Engineer: The target is acyl-CoA thioester hydrolase YbgC from Salinivirgaceae: MYSHATQIKVRYGETDKMGVVYHSHYIEYYEVARTECMRSLGFTYRAMEESGIILPVTKVESKYKDSLYYDDDIQVKATIQEMPGVKIKFYYDVIKDEKVVNEGFTELVFYDVNKKRPCKPPQLLLDSLKPYFSKN

The starting minibinder, our template, is: GEEEDEEEEDEEEDERIARELLRNAEAFLKMYQELLARSNLSERVRELFSRRIRQYEILLAAQRQ

Modelled complex:
Amino acid sequence: MYSHATQIKVRYGETDKMGVVYHSHYIEYYEVARTECMRSLGFTYRAMEESGIILPVTKVESKYKDSLYYDDDIQVKATIQEMPGVKIKFYYDVIKDEKVVNEGFTELVFYDVNKKRPCKPPQLLLDSLKPYFSKN
Amino acid sequence: GEEEDEEEEDEEEDERIARELLRNAEAFLKMYQELLARSNLSERVRELFSRRIRQYEILLAAQRQ
């Protein structure tokens, strides 16, 4: 499997009046972490879109375990646990003080804009991931 | 043959995936539009959400043809 950890500081505008992070901001944290994870594999959404492939989110799940507050330093670890096909699945651990405070999941679909149908991932992405799944 | 059966299963799976994708596309578009409408987003996050919105707009436009 492949993991990438992104450092994030919770900002004042991301919290409610009691200083607690509003639930929808976990979607933001997942989006940032997923983008960094893809970039660490050498891929950007911009480059894929320029080649005619988009990657819409089709499912989001979030399990709320504990609260985040402004000025918290968090790490969001995005993990790809299985080699992607037409669907790519990301798992997220939102970590504060070495404790998982939120567990997330997103599923995305590779879609060919020109052919107007789902498609397989770019071969270069599969090649970049191969060392992390085909060990031994 | 076995290759033909495998291709038919792939096409049926792709159609199922496409229906699932479209079933929720407007809901996701609305969600990202609401997220983008917030104040205090960083420029980076604003760009990420704008890109998401464009992806759903492209997807929905493609299906209307």
């Amino acid at each position: 499997m492949y993991s990438h950890a992104t450092q994030i500081k919770v900002r004042y505008g991301e919290t409610d009046k009691m200083g607690v992070v509003y639930h929808s901001h976990y979607i933001e944290y997942y989006e940032v972490a997923r983008t960094e994870c893809m970039r660490s594999l050498g891929f950007t959404y911009r480059a894929m879109e320029e080649s005619g492939i988009i990657l819409p989110v089709t499912k989001v799940e979030s399990k709320y375990k504990d609260s985040l507050y402004y000025d918290d330093d968090i790490q969001v670890k995005a993990t790809i646990q299985e080699m992607p096909g037409v669907k790519i699945k990301f798992y997220y651990d939102v970590i504060k003080d070495e404790k998982v405070v939120n567990e997330g999941f997103t599923e995305l679909v590779f879609y060919d804009v020109n052919k107007k149908r789902p498609c397989k991932p770019p071969q270069l992405l599969l090649d970049s991931l191969k060392p992390y799944f085909s060990k031994n | 043959g076995e290759e033909e059966d495998e291709e038919e299963e792939d096409e049926e799976e792709d159609e199922r995936i496409a229906r699932e994708l479209l079933r929720n596309a407007e809901a996701f578009l609305k969600m990202y539009q609401e997220l983008l409408a917030r104040s205090n987003l960083s420029e980076r996050v604003r760009e990420l959400f704008s890109r998401r919105i464009r992806q759903y707009e492209i997807l929905l436009a493609a299906q209307r043809q």

Where do they meet?

Analyst: Two binder helices cover the target's I54 to V60 stretch, between a helix bearing E28, E31 and E36 and a patch around V86, V109 and Y111. All structures and binding outcomes here are computed predictions, not assay results.

Engineer: The first step is N40D/R52Y. Binder N40 hydrogen-bonds through its backbone to target R11; R52 pairs with target E31 and bonds to Y45 and the L55 backbone. Is it affinity-enhancing, affinity-reducing or affinity-neutral?

Analyst: Strongly affinity-reducing, as predicted. Y52 packs against target E31 and bonds to R34, but those earlier polar links disappear. Losing them probably hurts, though neither substitution is isolated.

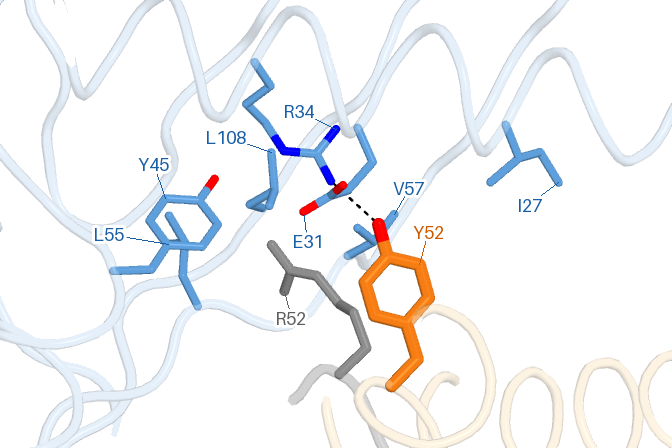
R52Y, with the old side chain gray, the new one orange, and target residues including E31, R34 and L55 blue. Here and below, any dashes link polar atoms that lie close in one sampled model; the discussion ignores those that don't recur across predictions.

Engineer: Next is L21K/Y32R/V45R/I58W. The old residues meet target P56/T58/Y111, E31, E28 and V113, respectively. True or false: this variant binds less tightly than the template.

Analyst: True, it is predicted to bind far less tightly. No reliable pose emerges, so contacts cannot explain it, though burying new charges is a plausible cost.

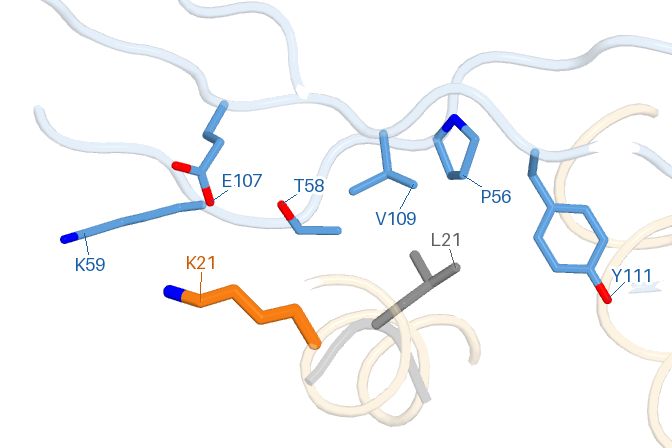
L21K beside target P56, T58 and Y111.

Engineer: In S42N/R44K/R51M/I58V, binder S42 grazes target R11, R44 and R51 form salt bridges with target E36 and E49, and I58 meets target V113. Which way does binding move?

Analyst: No real change is predicted, so the template stays. Both bridges go, while M51 retains packing on target Y45 and binder R54 picks up target E49. Those bridges seem dispensable or replaceable.

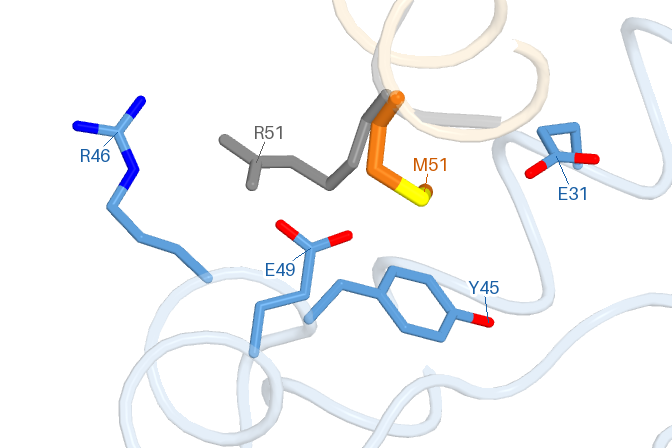
R51M near target Y45, R46 and E49.

Engineer: Categorise N24H/Q55M. Binder N24 brushes target T58, while Q55 hydrogen-bonds to target E49 and rests against I54.

Analyst: Affinity-neutral in the prediction. M55 spreads over target I54, L55 and P56 but loses the hydrogen bond, perhaps an even trade. H24 still makes little contact.

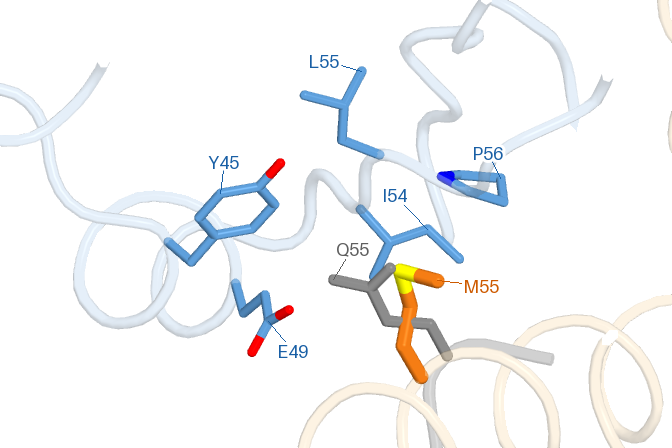
Q55M with target E49, I54, L55 and P56.

Engineer: With M31W/R44N, binder M31 scarcely reaches target I27, and R44 pairs with target E36. True or false: binding weakens.

Analyst: True, computed binding is weaker. W31 packs against target I27 and V60, while N44 has no lasting contact. Losing that salt bridge was tolerated with R44K, so the contacts leave the cause unclear.

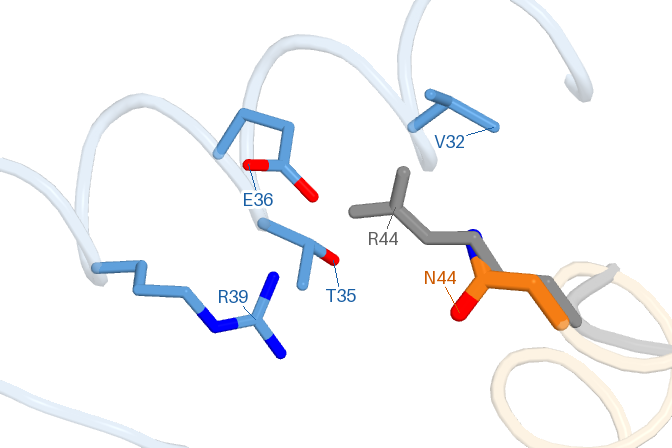
R44N near target E36 and R39.

Engineer: Give the direction for L21V/N24H/L41A/L48F. Binder L21 sits on target P56, T58 and Y111, and L48 on target E31, V32 and T35. The other two make only glancing contact.

Analyst: Sharply downward in predicted binding. V21 exchanges target Y111 for V109, and F48 retains only target V32. Leucine may fit both sites better, but the four substitutions cannot be separated.

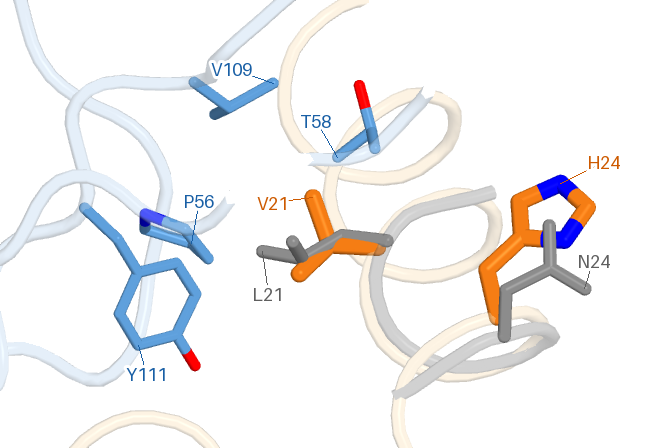
L21V/N24H beside target P56, T58, V109 and Y111.

Engineer: How would you classify E47D/L48P/F49A? Binder E47 pairs with target R46, while L48 and F49 together cover target E28, E31, V32 and T35.

Analyst: As strongly affinity-reducing in the model. D47 disengages, P48 keeps only target E31, and A49 hardly reaches target E28. Besides the lost packing, proline probably disrupts the binder's second helix.

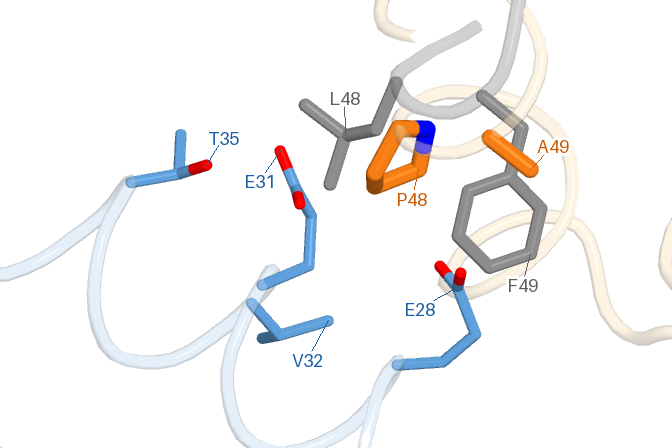
L48P/F49A with target E28, E31, V32 and T35.

Engineer: In D14Y/A18G/A62D/Q63A, binder A18 rests on target P118 and A62 on target K116, while D14 and Q63 only skim the surface. True or false: the variant binds less tightly.

Analyst: False; it is predicted to bind more tightly and becomes the template. Y14 packs against target V86, and D62 hydrogen-bonds to target Y111 while staying against K116. G18 and A63 lose contact, so the gain plausibly comes from securing both ends of the binder's helices.

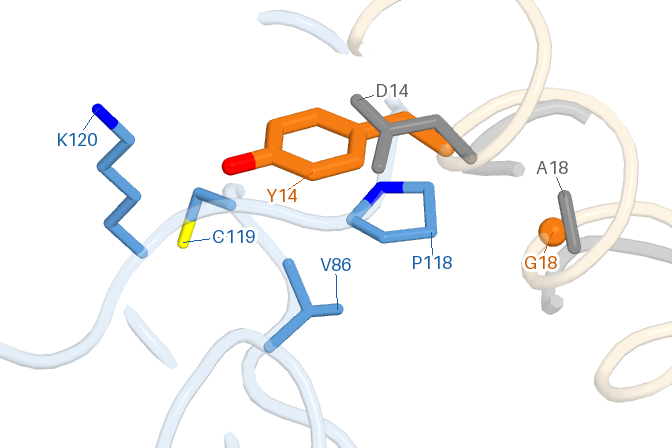
D14Y/A18G near target V86 and P118.

Engineer: Which direction for R51M/Q55Y? Binder R51 touches target Y45 and pairs with E49, but lies near the target's positive R46. Q55 contacts target E49 and I54.

Analyst: Upward: predicted binding improves, and both substitutions join the template. Y55 keeps the hydrogen bond to target E49 while covering I54, L55 and P56. M51 removes the like-charge contact, and binder R54 pairs with target E49. Tyrosine seems to combine glutamine's bonding with methionine's packing, though R51M may contribute.

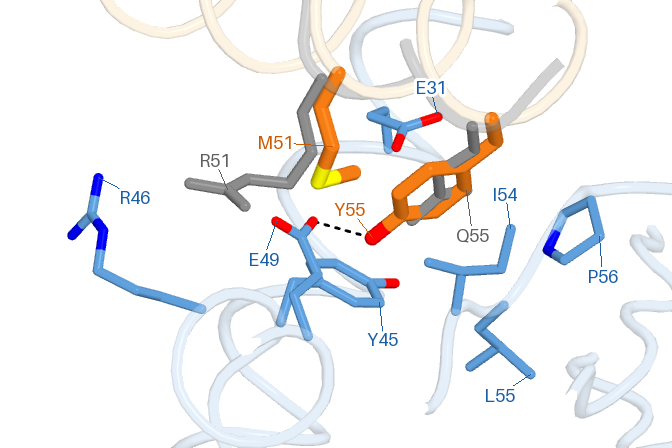
R51M/Q55Y among target Y45, R46, E49, I54 and P56.

Engineer: Categorise F28V/Y32W/Y56R. Binder F28 lies on target V57 and T58, Y32 now makes only light contact, and Y56 covers target P56 and bonds to the V57 backbone.

Analyst: Affinity-reducing, by prediction. W32 gains packing on target I27 and V57, but V28 disengages, and R56 keeps the backbone bond without covering target P56. The lost aromatic packing likely outweighs the gain.

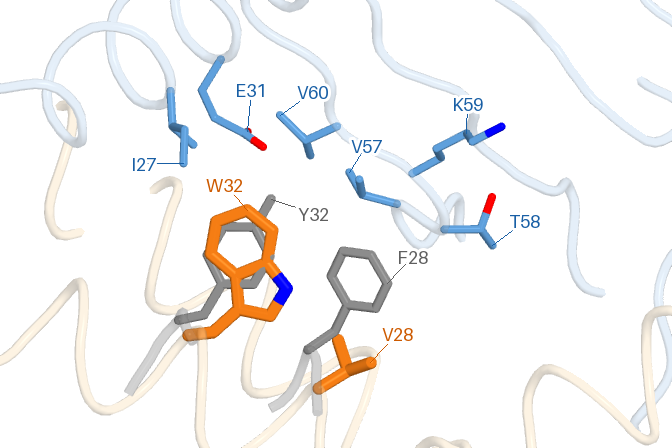
F28V/Y32W with target I27, V57 and T58.

Engineer: For Y32W/S42N/M51A, binder Y32 skims target I27, E31 and V57, S42 grazes target R11, and M51 meets target Y45. True or false: binding is looser than the template's.

Analyst: True, modelled binding is looser. W32 packs against target I27 and E31, A51 loses contact, and binder R52 loses its bonds to target Y45 and the L55 backbone. Either the larger ring or the missing methionine might unsettle that arginine.

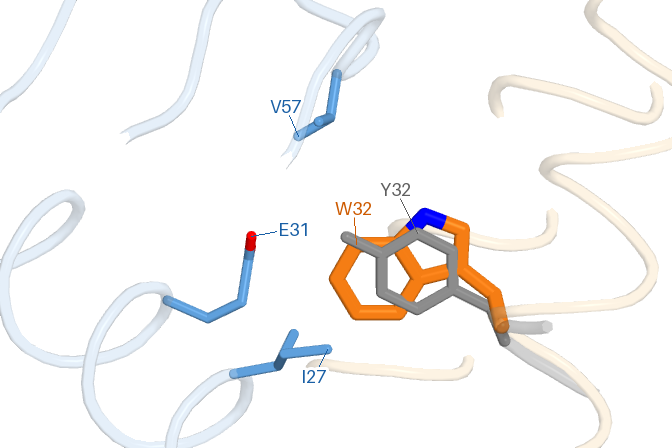
Y32W beside target I27, E31 and V57.

Engineer: The next step is N24A/Y56H/L59V. Binder N24 has no stable contact, Y56 engages target P56 and V57, and L59 lies on target P56 and Y111. Which way does binding go?

Analyst: Upward in the prediction, making this the template. A24 packs on target T58, H56 keeps the backbone bond and packs against both target P56 and V57, and V59 retains target Y111. Smaller side chains may seat the helices better, and alanine favors helix formation.

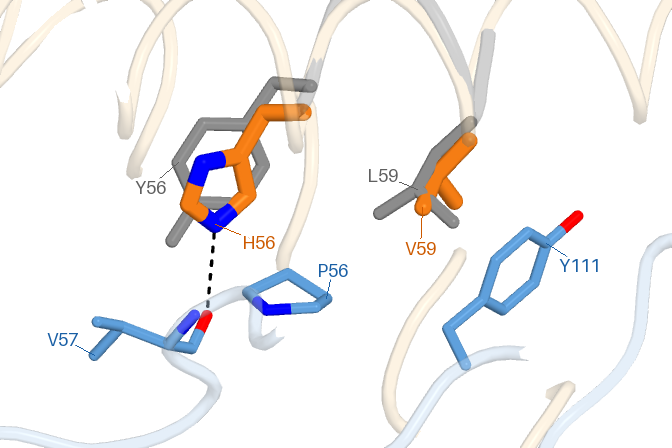
Y56H/L59V with target P56, V57 and Y111.

Engineer: Classify I17V/R52Q. Binder I17 nestles against target V86, K87, V109 and P118. R52 still links to target E31, Y45 and the L55 backbone.

Analyst: Predicted to be affinity-neutral, so it is not kept. V17 preserves the same partners. Q52 gives up the salt bridge but bonds to the backbones of target L55 and V57, which may compensate.

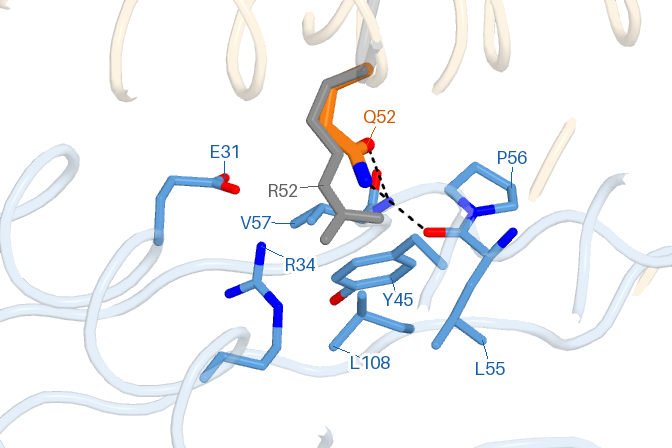
R52Q near target E31, L55 and V57.

Engineer: L35M/R52Q replaces that same arginine along with binder L35, which touches target S24 and I27. True or false: it binds less tightly.

Analyst: False; expected binding is roughly equal, and the template stands. M35 keeps target I27, and Q52 repeats its backbone bonds, again suggesting that position 52 can do without a positive charge.

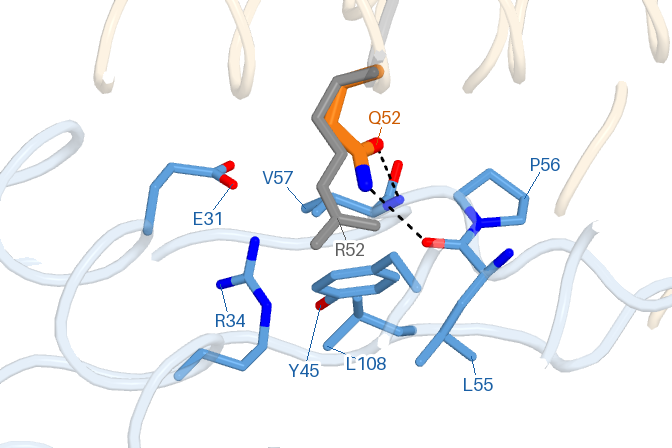
R52Q with target Y45, L55, P56 and V57.

Engineer: What direction for R38K/N40G? In the binder's loop, R38 hydrogen-bonds to target S24, and N40 rests on target G13.

Analyst: No directional change is predicted, so neither is adopted. K38 loses its hydrogen bond, while the G40 backbone gains one to target R11, possibly balancing it.

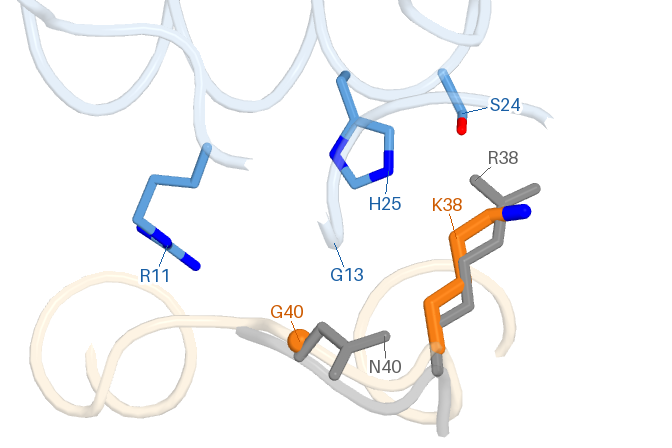
R38K/N40G near target R11, G13, S24 and H25.

Engineer: Categorise E11F/L21Q/R52E/D62S. Binder E11 has no steady partner, L21 covers target P56, T58 and Y111, R52 pairs with target E31, and D62 bonds to target Y111.

Analyst: Affinity-reducing, as computed. E52 pairs with target R34 but sits against the negative E31 and loses the L55 backbone bond. Q21 bonds to the target's V109 backbone but leaves P56 and Y111. S62 drops its bond to target Y111, and F11 finds no partner. Repulsion and lost packing are plausible causes.

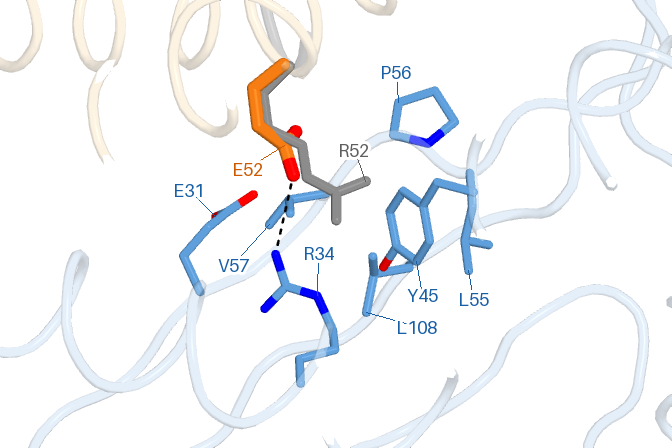
R52E beside target E31, R34 and L55.

Engineer: Which design is best overall?

Analyst: The template carrying D14Y/A18G/N24A/R51M/Q55Y/Y56H/L59V/A62D/Q63A. Its interface is confidently modelled, and it is predicted to bind far better than the start: GEEEDEEEEDEEEYERIGRELLRAAEAFLKMYQELLARSNLSERVRELFSMRIRYHEIVLADARQ

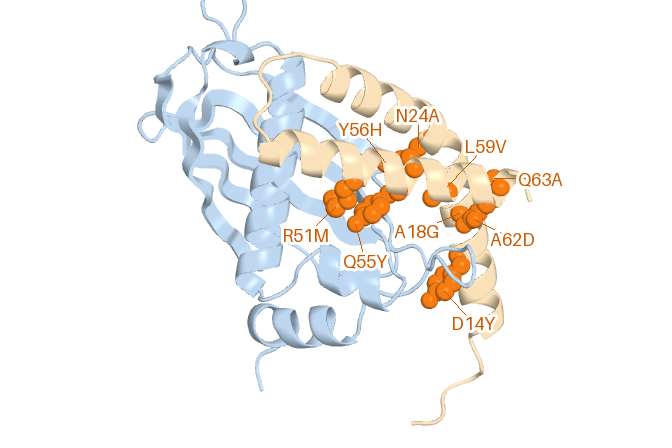
The whole final complex, with the target pale blue, the binder pale orange and side chains changed from the start as orange spheres.

Engineer: What does this target want from a binder?

Analyst: The predictions favor close packing combined with hydrogen bonds to exposed target backbone, although substitutions always came in groups, so individual roles are inferred.

On the binder's first helix, they favor Y14 and a branched hydrophobe at 17 against target V86, then L21, a small A24 and an aromatic F28 around target T58. On the second, L48 and F49 cover the target's acidic helix. Position 52 suits arginine or glutamine, both donors to the target's L55 backbone. Positions 55 and 56 suit rings that both pack and hydrogen-bond, and D62 offers an acceptor to target Y111.

The predictions argue against proline within the second helix, shrinking the binder's F28 or F49, polar residues at 21, tryptophan at 32, and tyrosine or glutamate at 52. The salt bridges from binder positions 44, 51 and 52 appear more negotiable than the packing and backbone bonds.